Side-chain substitutions in an antibody Fv modelled against a Mesorhizobium DUF695 protein

The starting design is an antibody Fv that sits with all three heavy-chain CDR loops and two light-chain loops against a DUF695 domain-containing protein from an unclassified Mesorhizobium. Every structure and binding effect described here is computed, and none has been measured.

Target sequence: MEQAVIVYLLLSGDRFGTPQERQSIQVLEDQLHQAVSDAGVGEFDGDEFGGGRCTLYLYGPDAEKLFIAIEPVLKSSSAAVGGYVIKRFGAATDPNAKEVRVSWQTGLTSH

Starting design: VH: QVQLVQSGAEVKKPGSSVKVSCKASGGTFDDNFISWVRQAPGQGLEYLGWIYPSFDVAKYNEKFKGRVTITADKSTSTAYMELSSLRSEDTAVYYCARNEEDEDSYGSLYYWGQGTMVTVSS VL: DVVMTQSPLSLPVTLGQPASISCRSSQSLQDPVGFNHLYWFQQRPGQSPRRLIYKASNRASGVPDRFSGSGSGTDFTLKISRVEAEDVGVYYCMQDLQFPVTFGQGTKLEIK

Here is the predicted structure of the unmutated complex.
């Protein structure tokens, strides 16, 4: 059963971001790719730019394990500030798939 | 309890700058959004931008690009908003605001400072 | 920028009667999971704004249950079931789905 983690990044000022933002996002993408590969939990599938946001797509059998693997990368990246994450527990074509929005801070804190 | 305490009222001449402080207490400072909002007398609310102190990253409403600078000092848990090239239209109460702990948005605006009146008169 | 339009802009109400404020956005405020990024704030005379409603329909802590929010997409409503003297002030809707944060013009509620 395919699940996903979808990362929504905030772009400054420009609908498609500045060259510096795009470079920083490329670094983040490489780090996300490495993290999910090292943990064996899925794959980084790509990005979309538009509407003042960059959207990153990660897929695997367990959205929770995907998120756990990438959480440290997101927490350490200035490119992730102002963004958010959606965990999808099911296929994109399943209208009943549960989706959970991870808040910037509560998704990273559990006390 | 989270509290935001702002610096006192200021009277400024056109063309000068003002820097308003916002000291936070009662919670964590670094991993939260501190936003700035202003309100001209008898008018509505207008958003200036935010800072995320942990990364020293700020974003600005393009309306104010080049005139507003938002900074933070983590060691004193204090955010600052500086507005330059002041005009009479910048006369307003300036507020800082912060997200609630479990919210993921710069626009949460749950905790508010008491406001700082900045008057620009010629 | 997302334009937020409130109506009415002035709302005189008899004490104890209901009040209703409309807010319309120039584009949908719904995020990918269906939450509406619409907030209501109250500003009493001489005070800082106070958050009443978040995500269209959730009351903030300490907000009386006579306040309720509803709506989705582009059309939202704040209702006060029985207006009390302490409700005098200006009410603002706000969105944070798209940067920058934008507010409605405000609705001034007065007791007549």
């Amino acid at each position: 059963m395919e699940q996903a983690v979808i990362v929504y990044l905030l772009l400054s000022g420009d609908r498609f971001g500045t060259p510096q933002e795009r470079q920083s996002i490329q670094v983040l993408e490489d780090q996300l790719h490495q993290a999910v590969s090292d943990a064996g939990v899925g794959e980084f599938d790509g990005d979309e730019f538009g509407g003042g946001r960059c959207t990153l797509y990660l897929y695997g059998p367990d959205a929770e394990k995907l998120f756990i693997a990438i959480e440290p990368v997101l927490k350490s990246s200035s490119a992730a500030v102002g963004g958010y994450v959606i965990k999808r527990f099911g296929a994109a074509t399943d209208p009943n798939a549960k989706e959970v929005r991870v808040s910037w801070q509560t998704g990273l804190t559990s006390h | 309890q989270v509290q935001l305490v702002q610096s006192g009222a200021e009277v400024k001449k056109p063309g000068s700058s003002v820097k308003v402080s916002c000291k936070a207490s009662g919670g964590t400072f670094d991993d939260n959004f501190i936003s700035w909002v202003r309100q001209a007398p008898g008018q509505g609310l207008e958003y200036l931008g935010w800072i995320y102190p942990s990364f020293d990253v700020a974003k600005y409403n393009e309306k104010f690009k080049g005139r507003v600078t938002i900074t933070a000092d983590k060691s004193t848990s204090t955010a600052y908003m500086e507005l330059s090239s002041l005009r009479s239209e910048d006369t307003a109460v300036y507020y800082c605001a912060r997200n609630e702990e479990d919210e993921d948005s710069y626009g949460s605006l749950y905790y508010w400072g008491q406001g700082t009146m900045v008057t620009v008169s010629s | 920028d997302v334009v937020m339009t409130q109506s009415p802009l002035s709302l005189p109400v008899t004490l104890g009667q209901p009040a209703s404020i409309s807010c319309r956005s120039s584009q949908s405020l719904q995020d990918p999971v269906g939450f509406n990024h619409l907030y209501w704030f109250q500003q009493r005379p001489g005070q800082s704004p106070r958050r009443l409603i978040y995500k269209a329909s959730n009351r903030a802590s300490g907000v009386p249950d006579r306040f309720s929010g509803s709506g989705s997409g582009t059309d939202f409503t704040l209702k006060i079931s029985r207006v009390e003297a302490e409700d005098v002030g200006v009410y603002y809707c706000m969105q944070d789905l798209q940067f920058p944060v934008t507010f409605g013009q405000g609705t001034k509620l007065e007791i007549k």

Binder residues carry the prefix H: or L: for the heavy or light chain, and target residues have no prefix. Numbering is sequential along each chain.

H:F33, H:W50, H:Y52 and H:F55 gather around target V81, while H:W50 and H:Y106 lie against L10. H:K59 forms a salt bridge with E21, and both H:D104 and L:D31 pair with R101. L:P32 and L:V33 rest on the target's strands. Each variant is compared with the incumbent, the best design so far, which is initially the starting design.

The first variant changes F to L at position H:33, in CDR-H1, where the phenylalanine lies against V81 and G82. Predicted binding is about the same, and the substitution is not kept. Leucine only grazes V81, but hydrogen bonds to R101 and G51 and a contact with S12 appear elsewhere, which may offset the lost packing.

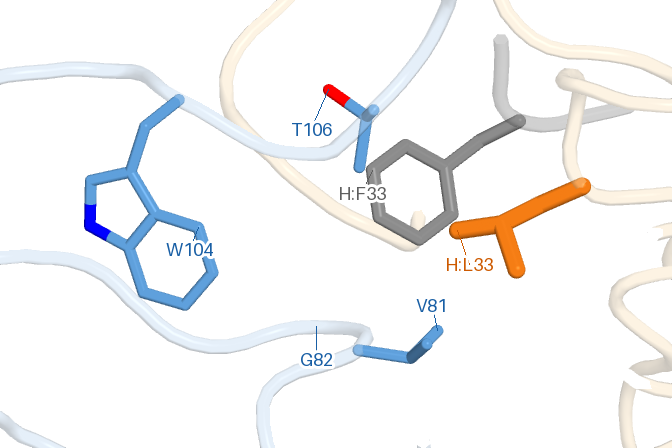
F to L at position H:33 beside target V81 and G82, with the old side chain gray, the new one orange and target residues blue. Dashes in these pictures mark polar contacts in a single prediction; the description keeps to bonds found in a majority of the models.

In CDR-H3, D to N at position H:104 replaces an aspartate that pairs with R101 and touches S103 and W104. Predicted binding is far weaker, so aspartate stays. The variant has no reliable modelled pose. Since asparagine is similar in size but neutral, loss of the charge is the likely cause.

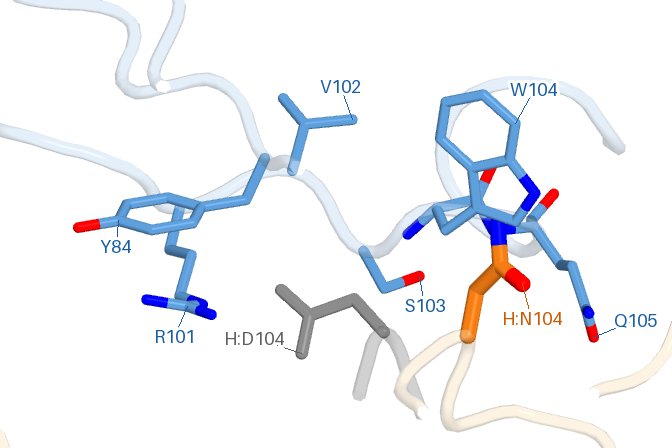
D to N at position H:104, overlaid on the incumbent's pose, with target R101, S103 and W104.

The substitution V to R at position L:33 alters a CDR-L1 residue that rests against I86 and E99. The result is much weaker predicted binding, and valine is retained. No dependable placement emerges. Although arginine could in principle pair with E99, it may be too long for this space, and it brings positive charge near R101.

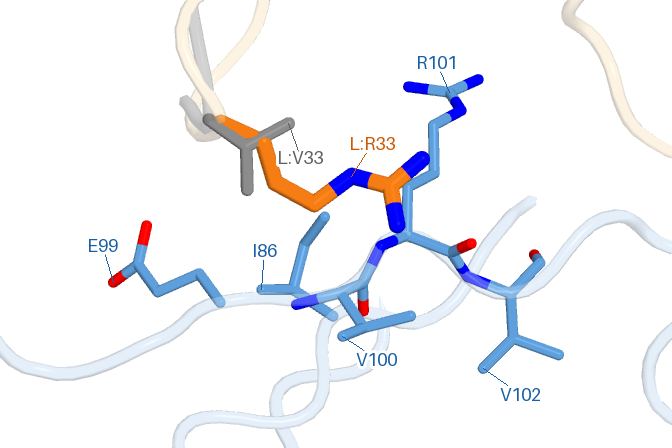
V to R at position L:33, overlaid on the incumbent's pose, with target I86, E99 and R101.

With D to L at position H:104, the aspartate that pairs with R101 gives way to a hydrophobic residue. Predicted binding is far weaker than the incumbent's, and the variant is set aside. Its pose is too uncertain to interpret, but leucine, like asparagine, lacks the charge that presumably suits the neighbouring arginine.

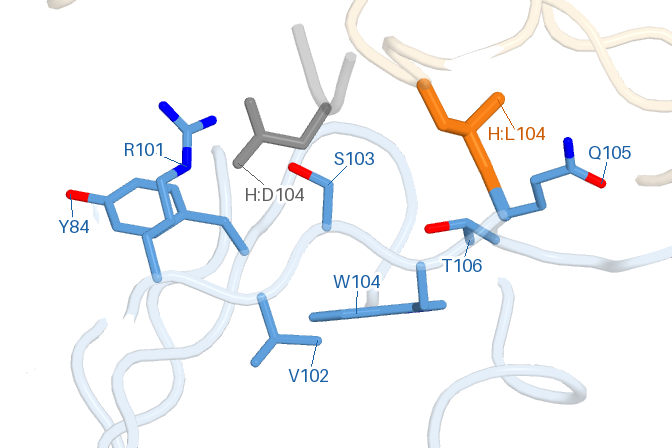
D to L at position H:104, with target R101, S103 and W104.

Next comes P to Q at position L:32, where proline lies against Y8. This leaves predicted binding essentially unchanged, and proline stays. Glutamine also meets Y8, and H:V57 gains a contact with V81. The proline ring therefore seems unnecessary for covering this tyrosine.

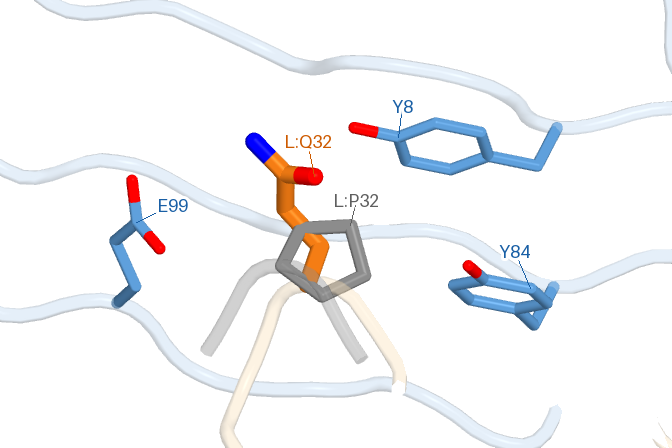
P to Q at position L:32, with target Y8, Y84 and E99.

In CDR-H2, F to E at position H:55 replaces a ring that covers S76, S77, S78 and V81. Predicted binding weakens sharply, and the incumbent stands. The complex cannot be modelled with confidence. Glutamate probably lacks the broad nonpolar face needed here, and its charge would be costly to shield from water.

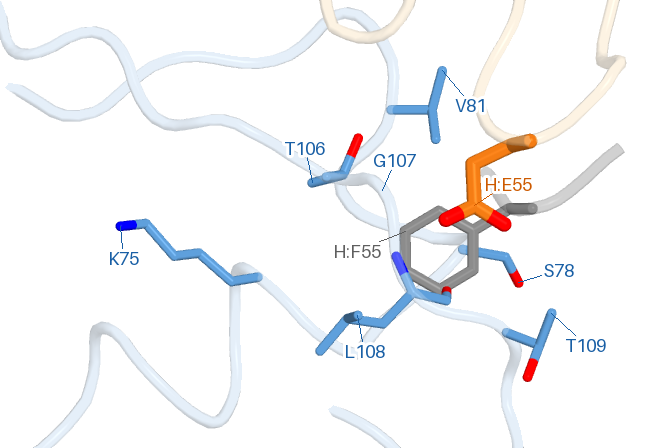
F to E at position H:55, with target K75, S78 and V81.

In the same loop, W to Y at position H:50 exchanges the aromatic residue that contacts L10 and V81. There is little change in predicted binding, and tryptophan is kept. Tyrosine only brushes those two residues, which suggests that close packing from this position contributes little.

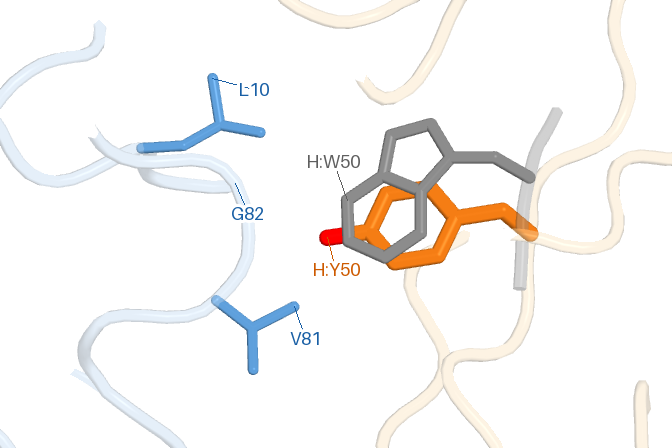
W to Y at position H:50, with target L10, V81 and G82.

The substitution D to N at position H:102 concerns a CDR-H3 aspartate in marginal contact with S103 and T106. Predicted binding holds level, leaving the incumbent in place. Asparagine has no persistent target contact, while H:V57 meets V81 and L:Q98 hydrogen-bonds to the G51 backbone. The exchange that is costly at H:104 is tolerated here, probably because this aspartate has no charged partner on the target.

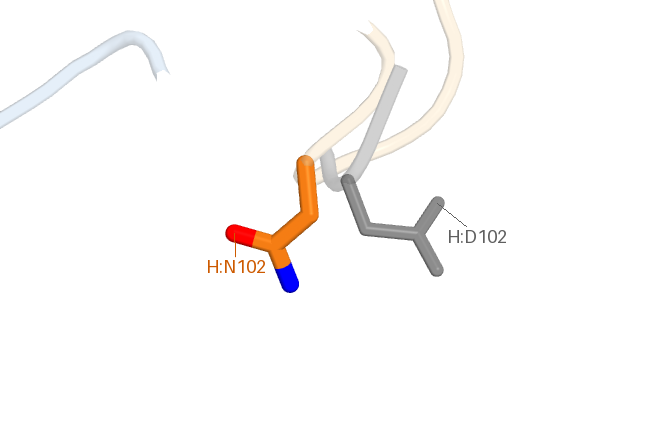
D to N at position H:102, with the incumbent overlaid on the variant's pose and no target residue near enough to draw.

Another variant places an aromatic ring where valine meets I86 and E99, through V to Y at position L:33. Binding is predicted to be far weaker, and valine again stays. No trustworthy pose is obtained. Tyrosine and arginine differ chemically but are both much larger than valine, so crowding is the simplest inference for the pair.

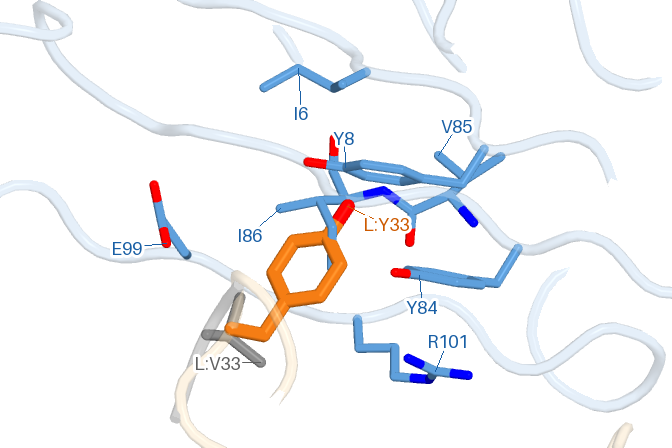
V to Y at position L:33, overlaid on the incumbent's pose, with target Y8, I86, E99 and R101.

In CDR-H3, Y to W at position H:106 enlarges a ring that lies against L10. Predicted binding is stronger, and this variant becomes the incumbent. Tryptophan keeps the L10 contact and also reaches G82. Glycine has no side chain, so the broader indole can plausibly settle close to the target backbone while still covering the leucine.

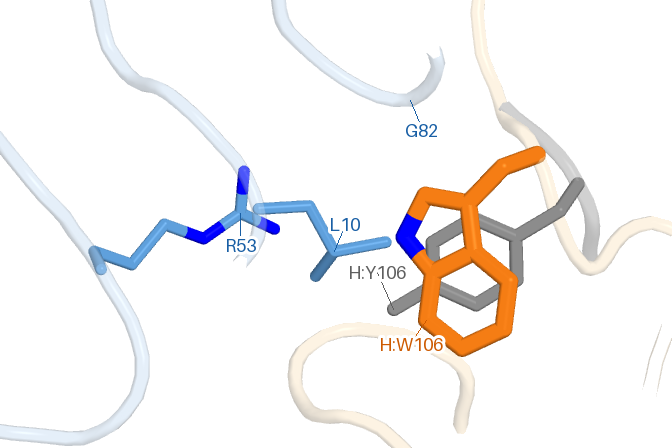
Y to W at position H:106, with target L10, R53 and G82.

On that background, E to D at position H:103 shortens a residue whose backbone hydrogen-bonds to T106. The substitution strengthens predicted binding and is carried forward. Aspartate makes only glancing contact with T106, while H:V57 gains packing against V81 and L:F99 against S12. The local contacts do not explain the gain, though a small shift in the seating of the Fv might.

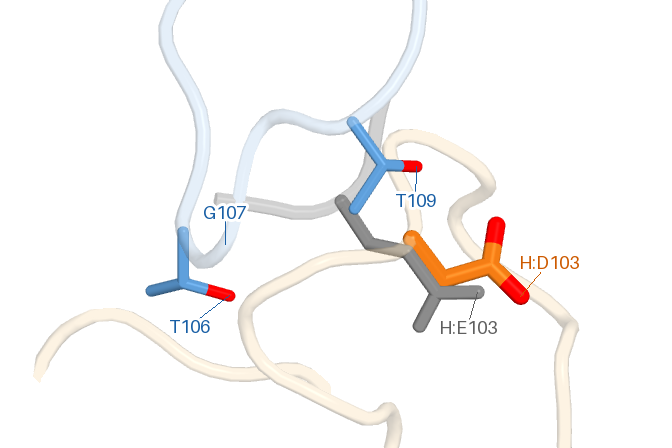
E to D at position H:103, with target T106, G107 and T109.

The substitution F to K at position H:55 puts a flexible, positive side chain in place of the ring over S76, S77, S78 and V81. Weaker predicted binding follows, and phenylalanine is retained. Lysine still touches V81 and hydrogen-bonds to the K75 backbone, but it leaves the serines. Elsewhere H:W106 gains a hydrogen bond to the G82 backbone, while contacts of H:F33 with Q105, L:V33 with R101 and L:F99 with S12 disappear. The new bonds apparently do not repay the lost packing.

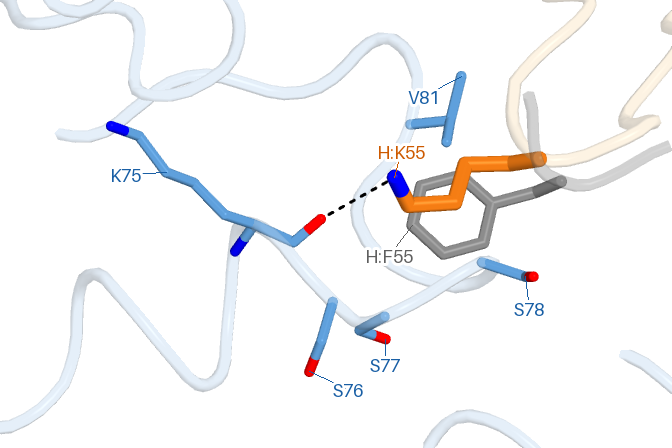
F to K at position H:55, with target K75, S76, S77, S78 and V81.

A charge reversal, E to K at position H:100, affects a CDR-H3 residue with no stable target contact. Predicted binding is stronger, making this the new incumbent. Lysine itself only skims Q105. However, H:F33 and H:Y52 gain packing against target W104, H:Y52 also hydrogen-bonds to it, and H:D104 loses its packing against S103. The benefit is probably indirect, perhaps through a change in the shape or charge balance of this acidic loop.

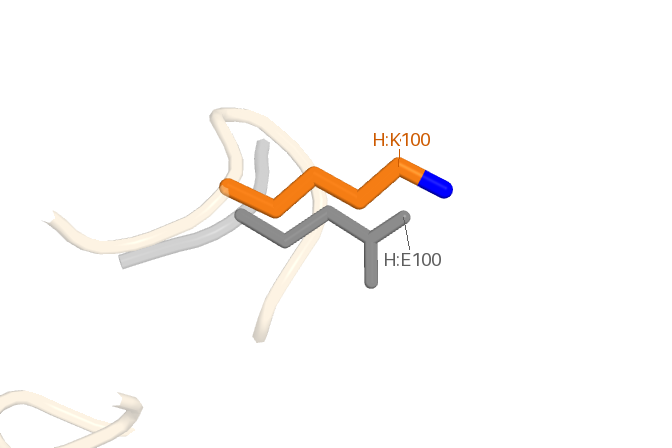
E to K at position H:100, with no target residue near enough to draw.

The next substitution is D to Q at position H:104. In the current incumbent, this aspartate hydrogen-bonds through its backbone to S103 and no longer forms the R101 salt bridge. Predicted binding is weaker, so aspartate remains. Glutamine touches S103 and bonds through its backbone to R101, and H:Y52 meets Q105, but H:F33 and H:Y52 both lose their hold on W104. All three replacements tried here are neutral, so the negative charge may help position the loop even without a direct salt bridge.

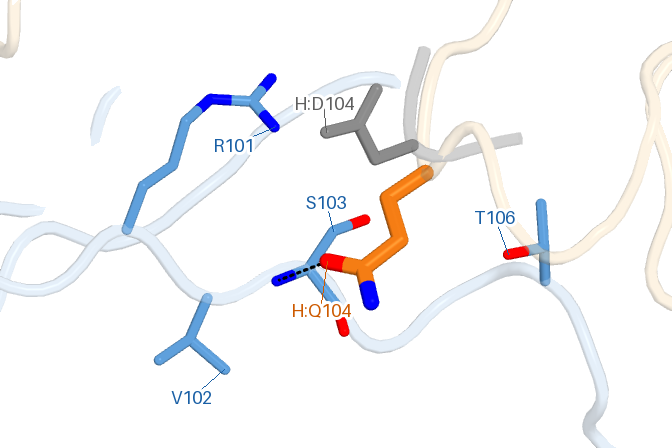
D to Q at position H:104, with target R101, V102, S103 and T106.

Nearby, E to D at position H:101 shortens a side chain that lightly touches Q105. Predicted binding is much as before, and the substitution is not adopted. Aspartate makes the same faint contact, so length seems to matter little at this peripheral position.

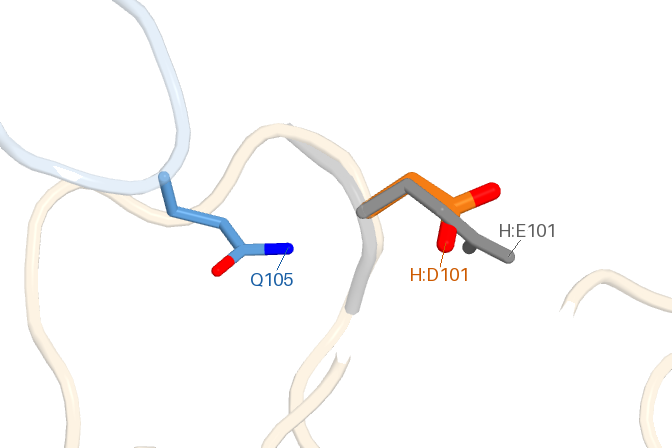
E to D at position H:101, with target Q105.

The substitution W to Y at position H:106 restores the starting residue where tryptophan spans L10 and G82. It gives far weaker predicted binding, and tryptophan stays. Tyrosine keeps L10 but loses G82, and the contacts of H:F33 and H:Y52 with W104 vanish, even as the salt bridge from H:D104 to R101 returns. The larger ring appears to support the surrounding aromatic contacts, and the recovered salt bridge does not compensate.

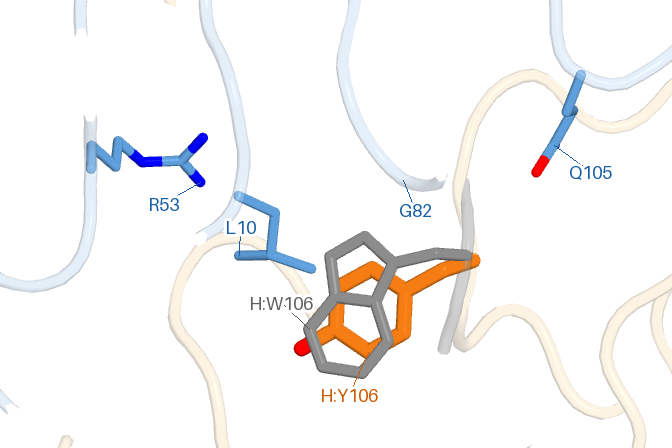
W to Y at position H:106, with target L10, R53, G82 and Q105.

The substitution F to E at position H:55 is then made in the current incumbent, where the ring touches W104 as well as S76, S77, S78 and V81. Once again predicted binding is far weaker, and phenylalanine is kept. No reliable pose results. Together with the lysine variant, this suggests that the patch prefers a broad nonpolar side chain to either charge, with lysine's longer hydrocarbon stem perhaps softening the loss.

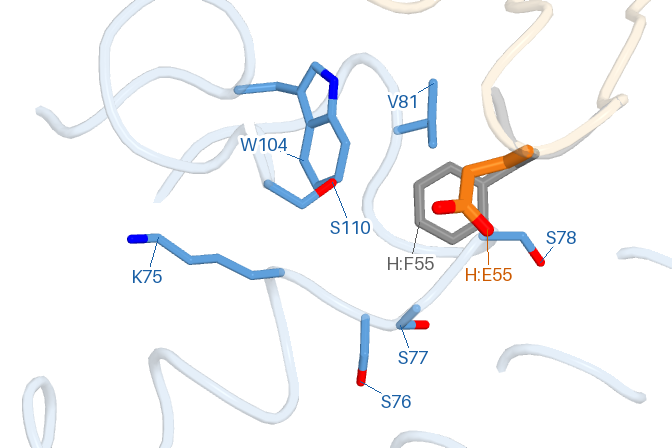
F to E at position H:55, overlaid on the incumbent's pose, with target S76, S77, S78, V81 and W104.

The best design overall combines Y to W at position H:106, E to D at position H:103 and E to K at position H:100, all in CDR-H3. Its predicted binding is far stronger than that of the starting design, and its interface is modelled with confidence.

Final design: VH: QVQLVQSGAEVKKPGSSVKVSCKASGGTFDDNFISWVRQAPGQGLEYLGWIYPSFDVAKYNEKFKGRVTITADKSTSTAYMELSSLRSEDTAVYYCARNKEDDDSWGSLYYWGQGTMVTVSS VL: DVVMTQSPLSLPVTLGQPASISCRSSQSLQDPVGFNHLYWFQQRPGQSPRRLIYKASNRASGVPDRFSGSGSGTDFTLKISRVEAEDVGVYYCMQDLQFPVTFGQGTKLEIK

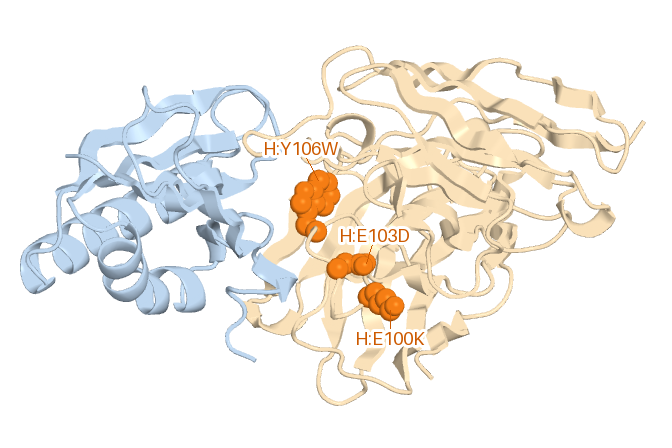
The whole final complex, with the target pale blue, the binder pale orange and the side chains that differ from the start as orange spheres.

Against this target, the predictions favor an aromatic surface over L10, V81, G82 and W104. Its clearest requirements are tryptophan at H:106, spanning L10 and G82, and phenylalanine at H:55, covering S76 to S78 and V81. H:F33, H:W50 and H:Y52 complete the surface, although the starting design tolerates leucine at H:33 or tyrosine at H:50. Near R101, the predictions favor aspartate at H:104 and a compact side chain such as valine at L:33. The salt bridges from L:D31 to R101 and from H:K59 to E21 appear in both the starting and final models, but no variant tests them.

At the edge of the interface, lysine at H:100 and aspartate at H:103 are favored despite making little direct contact, while H:101, H:102 and L:32 are indifferent to the substitutions tried. The changes to avoid, as judged by predicted binding, are a charged residue at H:55, a bulky one at L:33, a neutral one at H:104 and a smaller ring at H:106.